Antibody side chains at the surface of a Xanthomonadaceae recombinase domain

The chemical problem at this site was to cover exposed valines, leucines and a tryptophan while accommodating the charged side chains and backbone groups among them. The target was a Tyr recombinase domain-containing protein from Xanthomonadaceae, and the binder was an antibody Fv. All structures and binding effects here were predicted by computation, not measured.

Target sequence: MRSVAVKFYDRAAMRRLYRANPARAPLWMFMAHTGLRRGEIIGLEKCSVVAGRLLVESDPDESGEGRTKSGKWREVPLNRYARWALRHLPGPLVTVHKDTVSDWFKKDSELANVGGHLHRLRHTFCAHMVMAGVPLRRVQILAGHAEYSTTEKYYAHLTPEGDDAAVSRLKF

Starting antibody: VH: QVQLQQSGAELVRPGASVTLSCKASGYTFGRQQIHWVKQTPVHGLEWIGTINLLFGTTAYNQKFKGKAILTAGKSSSTAYMELRSLTSEDSAVYYCTGRHKGVFYWGQGTLVTVSA VL: DVVMTQTPLSLPVSLGDQASISCRSSQSLENLPVFGSLHWYLQKPGQSPNLLIYKVSNRASGVPDRFSGSGSGTDFTLKISRVEAEDLGVYFCSQQLWDRITFGGGTKLEIK

In silico complex, binder last:
């Protein structure tokens, strides 16, 4: 399968982004640590959290023609960064248009000199999980990718082990 | 219209267990989160725990861990609460409550009486 | 763990009086816009609790405008500008943060 060059933020870039606009840093941190889509973040007040797991309905606007209208659900565990960010999010996002979130990110990313577009936060979420050894199927589920091929195309090459190292872990 | 319909009153002996039910209707399937609440004259309203009906994920008030067990029947849109090792302190009205479109809906309550 | 302290526990009134009920949280409720919120309920005799005010100051559907909520930080107030007979019962404040809910001890609004 032909991979696609994936751009994502390293730790240093994320820290520059946070310092550039501390008032909005919790929003970018939350998106990078949960992988939520733009449409999912503006609907966040309608979501629920049970036992530290966020229940998210996938954004139907990304589904395109021919998908069911009910969307699909997933649970995203909230790590300590996501939980902190959630407590400090700027105001009610339900009144904010999705394009406004993208405009905010454009301004903050330019100020931080990190470049990129809002979607790169989601790439950052997925890429770092794969580099940490999280199986691609779990990354697909947590990101809410309808097709496994999407996850594989963008992130499979970031897997930390080669075949030799992986087989060497067997001990039986 | 959203409705939470609870099972009927229970009269039980100390040491026994009882299972209460809460059937949700009028929701779009998959958005249901059910909270269980205990009410007594002495302590007022106390949160027991919460269950996500779709995934069965649960969270408990520490006071009720081991006393209450929450489960869900996903196909029936029903939440269940088992109360174990009943004592007179468990005599109460038990409510289920949920949220839909920012509005909280309450079941009618289930009276549990623990009597020797 | 957020503790909600509600005062007074009993509030005797004459019909037409103004009533004021206080609710204090042990921690600031600063992040109310997303998942944290303070709500007010009325429980009439023989009924389950009914929502009056959500997110500090928003009246639920069908709630008369004589009910108002206010407050911030740790201090919150429910006011009834002119008490009517249908307003009698027990009032509860509640706080929900994520999956956790805590309730105030209740205020019984009753006729003198």
């Amino acid at each position: 399968m032909r991979s696609v060059a994936v751009k994502f933020y390293d730790r240093a870039a994320m820290r520059r982004l946070y310092r550039a606009n501390p008032a909005r840093a919790p929003l970018w941190m939350f998106m990078a640590h949960t992988g939520l889509r733009r449409g999912e973040i503006i609907g966040l007040e309608k979501c629920s959290v049970v036992a530290g797991r966020l229940l998210v309905e996938s954004d139907p606007d990304e589904s395109g023609e021919g998908r069911t209208k009910s969307g699909k659900w997933r649970e995203v565990p909230l790590n300590r960064y996501a939980r902190w960010a959630l407590r400090h999010l700027p105001g009610p996002l339900v009144t904010v248009h999705k394009d406004t979130v993208s405009d905010w990110f454009k301004k903050d990313s330019e100020l931080a000199n990190v470049g990129g577009h809002l979607h790169r936060l989601r790439h950052t979420f997925c890429a770092h999980m794969v580099m940490a050894g999280v199986p691609l199927r779990r990354v697909q589920i947590l990101a809410g990718h309808a097709e496994y091929s999407t996850t594989e195309k963008y992130y499979a090459h970031l897997t930390p082990e080669g075949d030799d190292a992986a087989v060497s872990r067997l001990k039986f | 219209q959203v409705q939470l319909q609870q099972s009927g009153a229970e009269l039980v002996r100390p040491g026994a267990s009882v299972t209460l039910s809460c059937k949700a209707s009028g929701y779009t399937f998959g958005r249901q989160q059910i909270h269980w609440v205990k009410q007594t004259p002495v302590h007022g309203l106390e949160w027991i725990g919460t269950i996500n009906l779709l995934f069965g994920t649960t969270a408990y008030n520490q006071k009720f861990k081991g006393k209450a067990i929450l489960t869900a029947g996903k196909s029936s849109s029903t939440a269940y609460m088992e109360l174990r090792s009943l004592t007179s302190e468990d005599s109460a009205v038990y409510y289920c409550t949920g949220r839909h479109k920012g509005v909280f809906y309450w079941g009618q309550g289930t009276l549990v009486t623990v009597s020797a | 763990d957020v503790v909600m302290t509600q005062t007074p526990l009993s509030l005797p009134v004459s019909l037409g009086d103004q009533a004021s009920i206080s609710c204090r949280s042990s921690q600031s409720l600063e992040n109310l816009p997303v998942f944290g919120s303070l709500h007010w309920y009325l429980q009439k005799p023989g009924q389950s609790p009914n929502l009056l005010i959500y997110k500090v100051s928003n009246r639920a559907s069908g709630v008369p405008d004589r009910f108002s909520g206010s407050g911030s930080g740790t201090d919150f107030t429910l006011k009834i500008s002119r008490v009517e007979a249908e307003d009698l019962g027990v009032y509860f404040c509640s706080q929900q943060l994520w999956d956790r809910i805590t309730f105030g001890g209740g205020t019984k609004l009753e006729i003198k």

Antibody residues carry H: or L: for the heavy or light chain, target residues have no prefix, and numbering runs sequentially along each chain. Every design was made from the parent sequence, the best one up to that point.

The first design combined H:T50I, H:A59Y and L:F35L, and was predicted to impair binding. The heavy-chain positions still lay against V50 and A51. However, L:F35 had covered L44, C47, V49 and L86, whereas leucine found no lasting partner, which probably contributed to the loss.

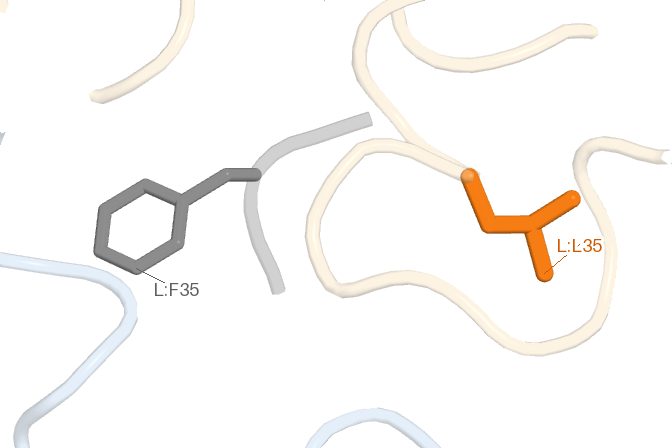
L:F35L is shown with the old side chain gray and the new one orange; target residues, blue in close-ups, were too distant to draw. In every panel, a dashed line is a polar contact in that particular model; the description keeps to bonds found in a majority of the models.

H:L54V, L:P33A and L:V34F together were predicted to boost binding. L:V34 had touched L44 and L89; the larger phenylalanine spread across E45, L89, G91, P92 and L93, plausibly burying more of that surface. L:A33 gave up proline's contact with P92, while H:V54 met L55 as well as W73. This became the parent sequence.

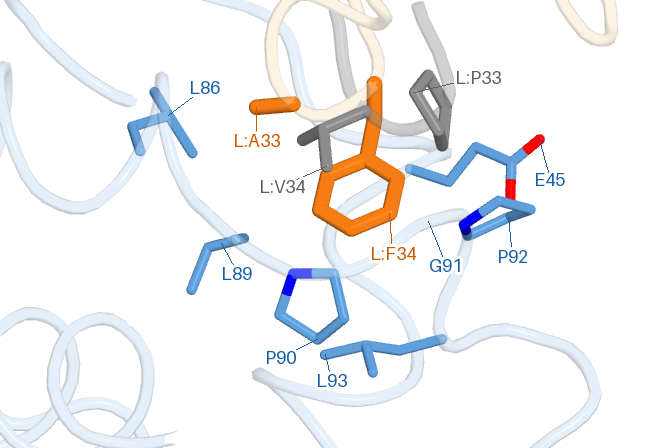
L:V34F and L:P33A are shown with E45, L86 and L89 through L93.

With H:N52E, H:V54T and H:F55G, the antibody was far less likely to bind, by the model. H:N52 had hydrogen-bonded to E75, and H:F55 had rested on L55, W73, R74 and E75. No reliable arrangement of the complex emerged, so repulsion from E75 and loss of the ring remained only possible explanations.

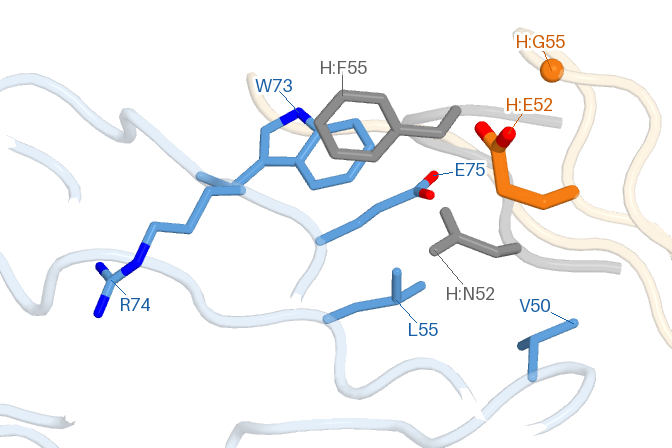
H:N52E and H:F55G are shown with V50, L55 and W73 through E75.

H:V54I, L:N31G and L:F34Y left predicted binding about the same and were not kept. Isoleucine retained L55 and W73, and glycine, like the asparagine before it, only grazed the target. Tyrosine stayed against E45 and L89 and hydrogen-bonded to the backbone of G91 and L93, with no evident net benefit.

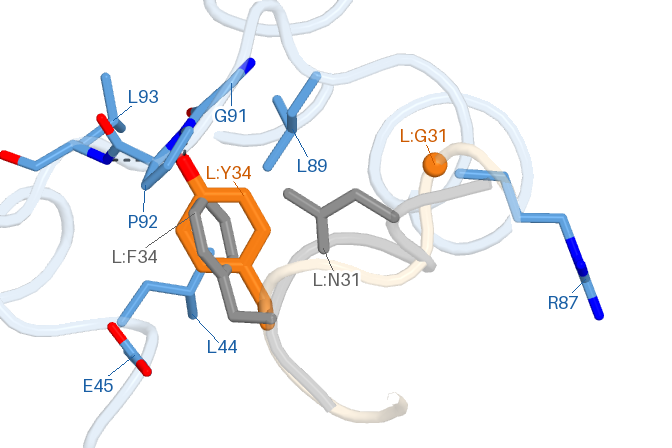
L:F34Y and L:N31G appear with L44, E45, R87, L89 and G91 through L93.

L:E30Y, L:L32F and L:A33E made little difference to predicted binding, so the parent sequence stood. Phenylalanine reached L89 from a previously unengaged position, and tyrosine brushed R87. L:E33, however, placed a negative charge beside E45, perhaps cancelling the added packing.

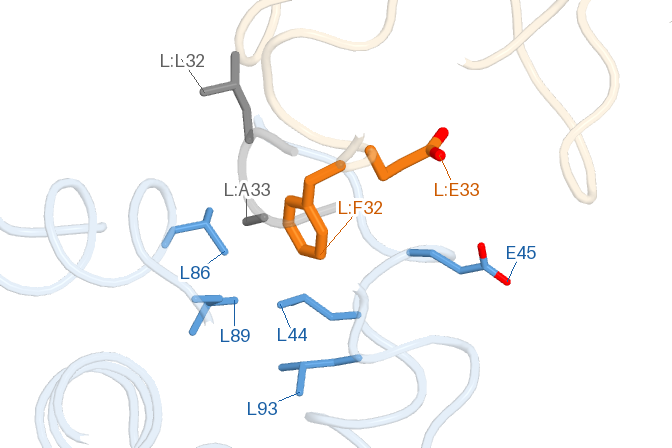
L:L32F and L:A33E appear with L44, E45, L86, L89 and L93.

H:R31S, H:V54L and L:F34V were predicted to diminish binding. Serine lost the salt bridge from H:R31 to E57, and H:L54 touched W73 but not L55. L:V34 reached only L44 and E45, leaving the loop that the phenylalanine had covered. Any of these losses could have mattered.

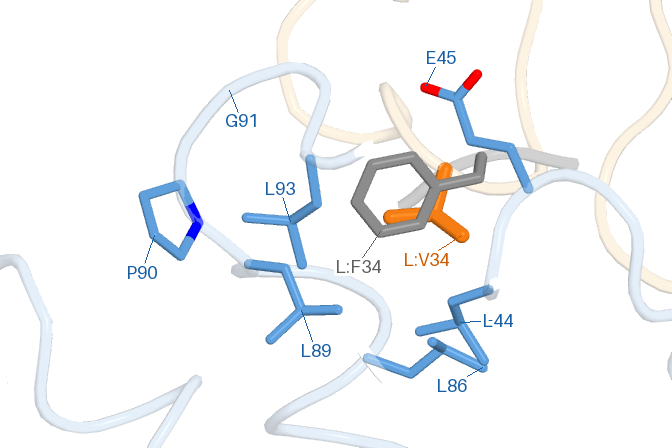
L:F34V is shown with L44, E45, L86, L89 through G91, and L93.

A design carrying L:F34Y, L:F35L and L:D99S was predicted to destabilize the complex. Tyrosine remained on the loop, bonding to the backbone of P90 and G91. But L:L35 kept only L86, losing L44 and C47, and serine lacked aspartate's hydrogen bond to the A51 backbone. Those losses seemed the likelier causes.

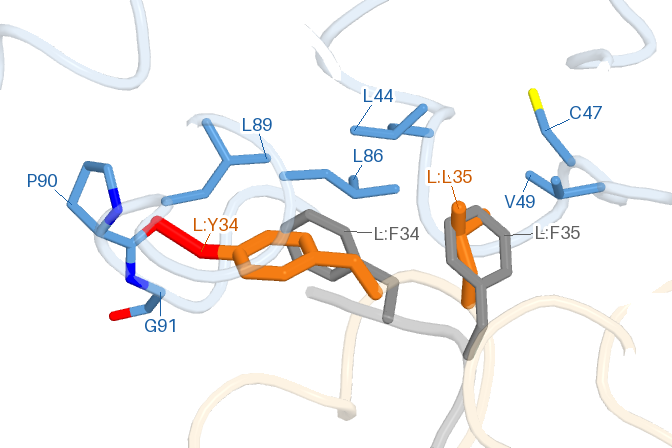
L:F34Y and L:F35L appear with L44, C47, V49, L86 and L89 through G91.

H:N52A, H:A59D and L:D99G were predicted to impair binding severely. Alanine could not reproduce the hydrogen bond to E75, and glycine lost both the A51 backbone bond and the packing against V50. H:D59 still touched A51. Removing polar anchors from both chains at once may explain the size of the effect.

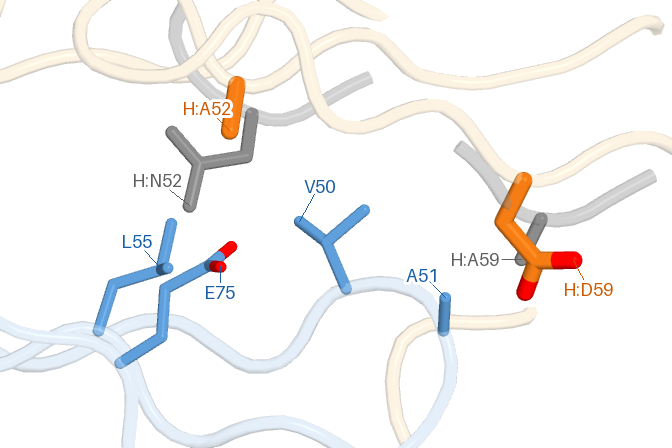
H:N52A and H:A59D are shown with V50, A51, L55 and E75.

The combination of H:N52V, H:F55N and L:A33Y made binding much less likely, by the model. Valine preserved contact with V50 and L55 but not the bond to E75. H:N55 bonded to E75 instead, yet lost the ring's packing along L55, W73 and R74. New contacts from L:Y33 to E45 and P92 apparently could not compensate.

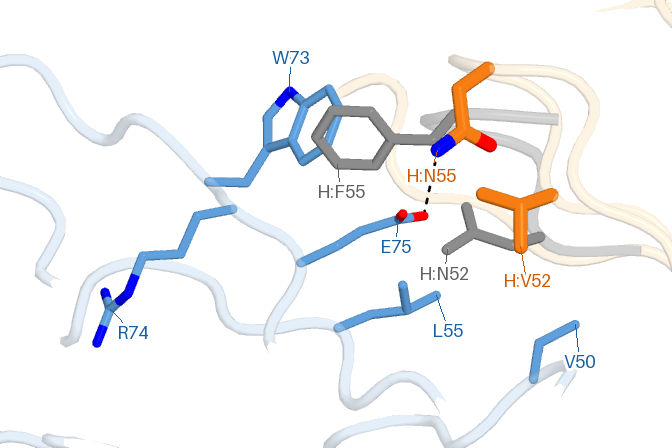
H:F55N and H:N52V appear with V50, L55 and W73 through E75.

H:T57R, L:E30P and L:L32N were predicted to improve binding. Arginine turned threonine's hydrogen bond to E75 into a salt bridge and lay along V50, A51 and R53, despite sharing R53's charge. Both light-chain positions had lacked stable contacts; now proline rested on R87, while asparagine touched L89 and bonded to the backbone of L86 and R87. Nearby, L:F34 shifted onto L44, C47, S48, V49 and L86. All three substitutions entered the parent sequence.

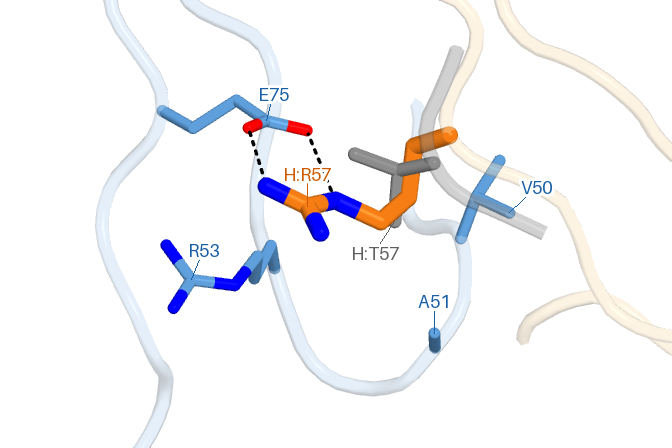
H:T57R is shown with V50, A51, R53 and E75.

H:N52Y, H:F55L and L:S28G were predicted to diminish binding sharply. Tyrosine kept L55 but lost the E75 hydrogen bond, and leucine, though still hydrophobic, no longer reached R74. These losses seemingly outweighed a new bond from the L:G28 backbone to R87.

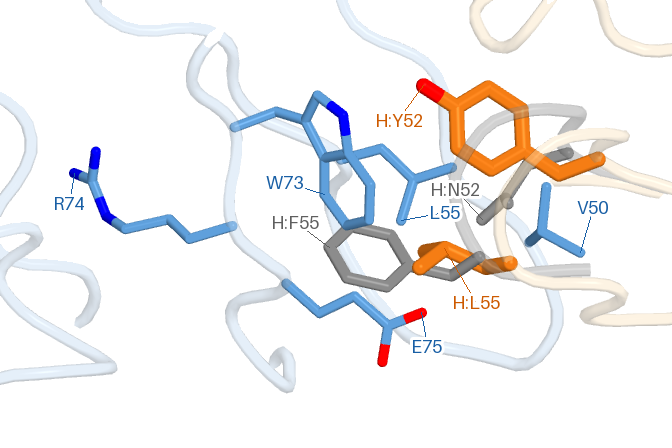
H:F55L and H:N52Y appear with V50, L55 and W73 through E75.

Introducing H:Q33S, H:R57Y and L:D99F was predicted to destabilize the complex greatly. The replaced residues had supplied, respectively, a bond to the V49 backbone, the E75 salt bridge and the bond to the A51 backbone. Losing them was a plausible cause, but the modelled complex was too uncertain to reveal new contacts.

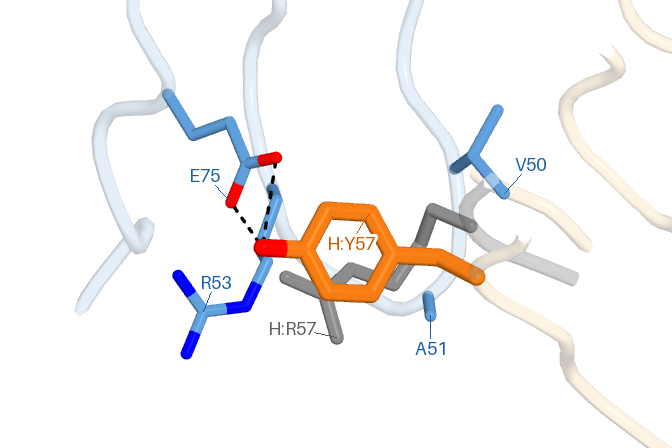
H:R57Y is shown with V50, A51, R53 and E75.

With H:K101L, L:P30Q and L:D99Y, the design was less likely to bind, by the model. Neither residue at H:101 engaged the target, and glutamine exchanged proline's packing on R87 for a bond to its backbone. Tyrosine lay across V49, V50 and A51 without aspartate's hydrogen bond, suggesting that extra bulk was a poor replacement for it.

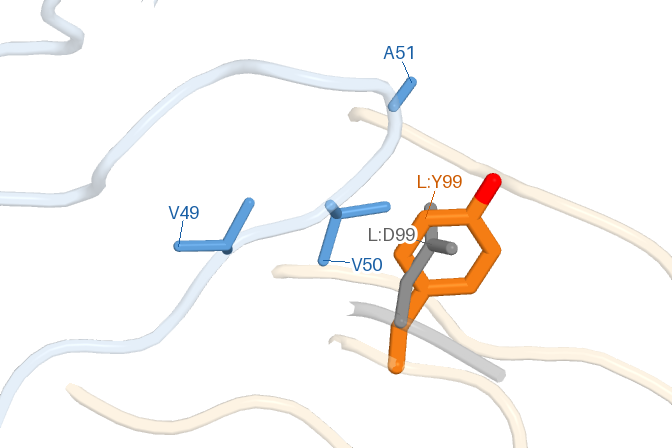
L:D99Y is shown with V49, V50 and A51.

H:T50A, H:N52G and H:A59V were predicted to impair binding. H:50 and H:59 had at most marginal contact before or after. Glycine abandoned both L55 and the E75 hydrogen bond, making H:52 the most probable source of the loss.

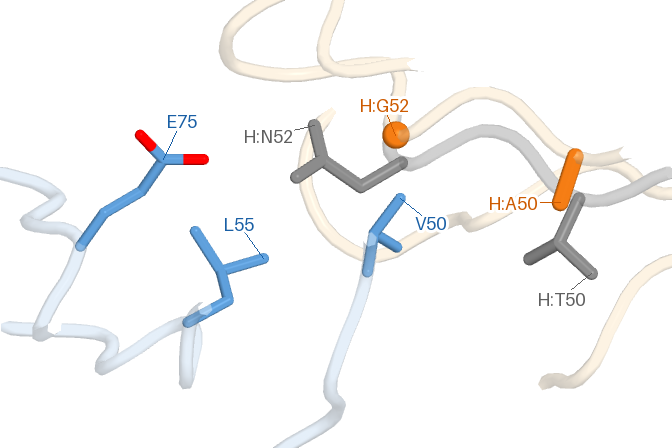
H:N52G and H:T50A appear with V50, L55 and E75.

L:Q27H, L:F34A and L:D99P were predicted to diminish binding greatly. Histidine gave up only a glancing contact with R87. Alanine, though, merely skimmed the surface where phenylalanine had sat among L44, V49 and L86, and proline lost hold of V50 and A51. The latter two substitutions probably dominated.

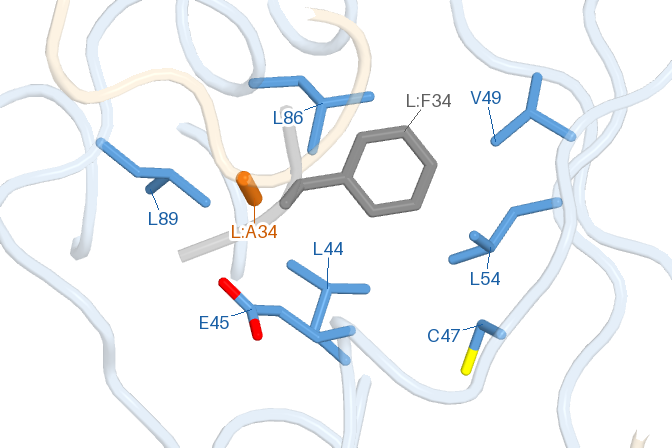
L:F34A is shown with L44, E45, C47, V49, L54, L86 and L89.

A design with H:F55W, H:R57Y and L:F34Y was far less likely to bind, by the model, and yielded no trustworthy structure. Tryptophan may have been too large for phenylalanine's place beside W73, and H:Y57 could not form the E75 salt bridge, but no new contacts were available to test either idea.

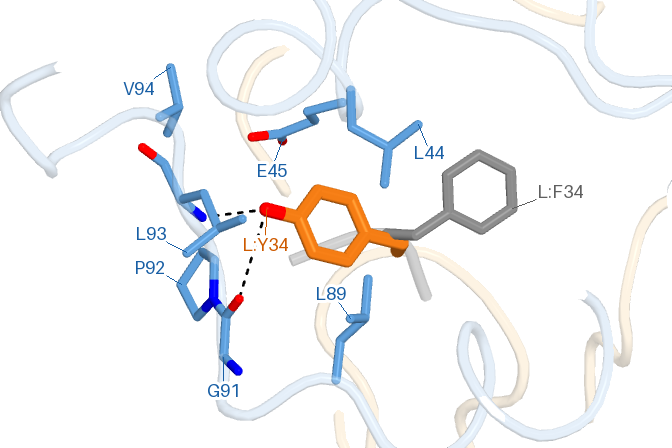
L:F34Y is shown with L44, E45, L89 and G91 through V94.

H:R31S, H:Q32K and H:R57T left predicted binding essentially unchanged and were not adopted. H:S31 lost W73 but bonded through its backbone to S48, while H:K32 traded a bond to the K46 backbone for packing on L55 and W73. Threonine again hydrogen-bonded to E75. The salt bridge therefore looked dispensable, although the other substitutions may have compensated.

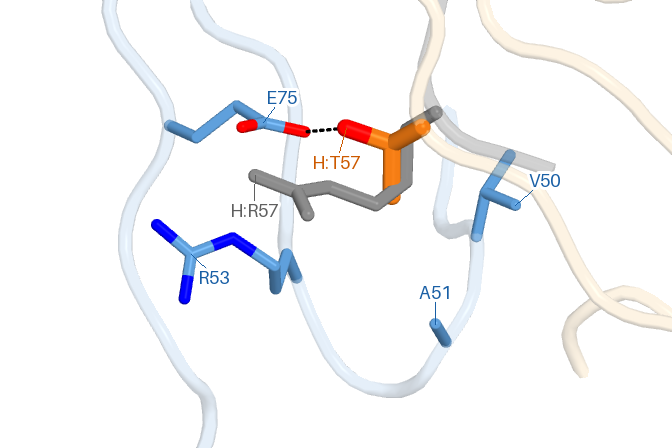
H:R57T is shown with V50, A51, R53 and E75.

The best design overall thus carried H:L54V, H:T57R, L:E30P, L:L32N, L:P33A and L:V34F. It was predicted to improve binding greatly over the start, with a confidently modelled interface.

Final antibody: VH: QVQLQQSGAELVRPGASVTLSCKASGYTFGRQQIHWVKQTPVHGLEWIGTINLVFGRTAYNQKFKGKAILTAGKSSSTAYMELRSLTSEDSAVYYCTGRHKGVFYWGQGTLVTVSA VL: DVVMTQTPLSLPVSLGDQASISCRSSQSLPNNAFFGSLHWYLQKPGQSPNLLIYKVSNRASGVPDRFSGSGSGTDFTLKISRVEAEDLGVYFCSQQLWDRITFGGGTKLEIK

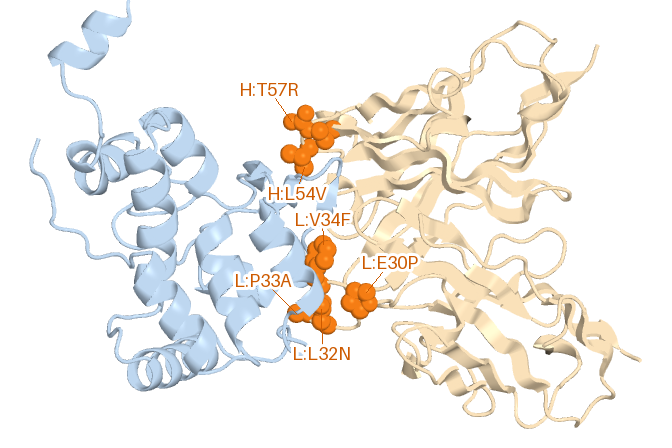
The final complex is shown with the target pale blue, the antibody pale orange and side chains differing from the start as orange spheres.

Because substitutions always came in groups, each positional lesson was an inference. The predictions favored aromatic cover on both sides of the site: phenylalanine at H:55 over L55 and W73 through E75, phenylalanine or perhaps tyrosine at L:34 near L44, and phenylalanine at L:35 against L86. Valine or isoleucine suited H:54. The unvaried H:R99 and L:W98 added backbone hydrogen bonds and packing, respectively.

They also favored well-placed polar groups: asparagine at H:52 and arginine or threonine at H:57 for E75, aspartate at L:99 for the A51 backbone, and asparagine at L:32, alongside proline at L:30, for the helix end around R87. Designs fared worse in prediction when they shrank the phenylalanines, replaced H:N52 or L:D99, or put tyrosine at H:57, so those were the changes to avoid.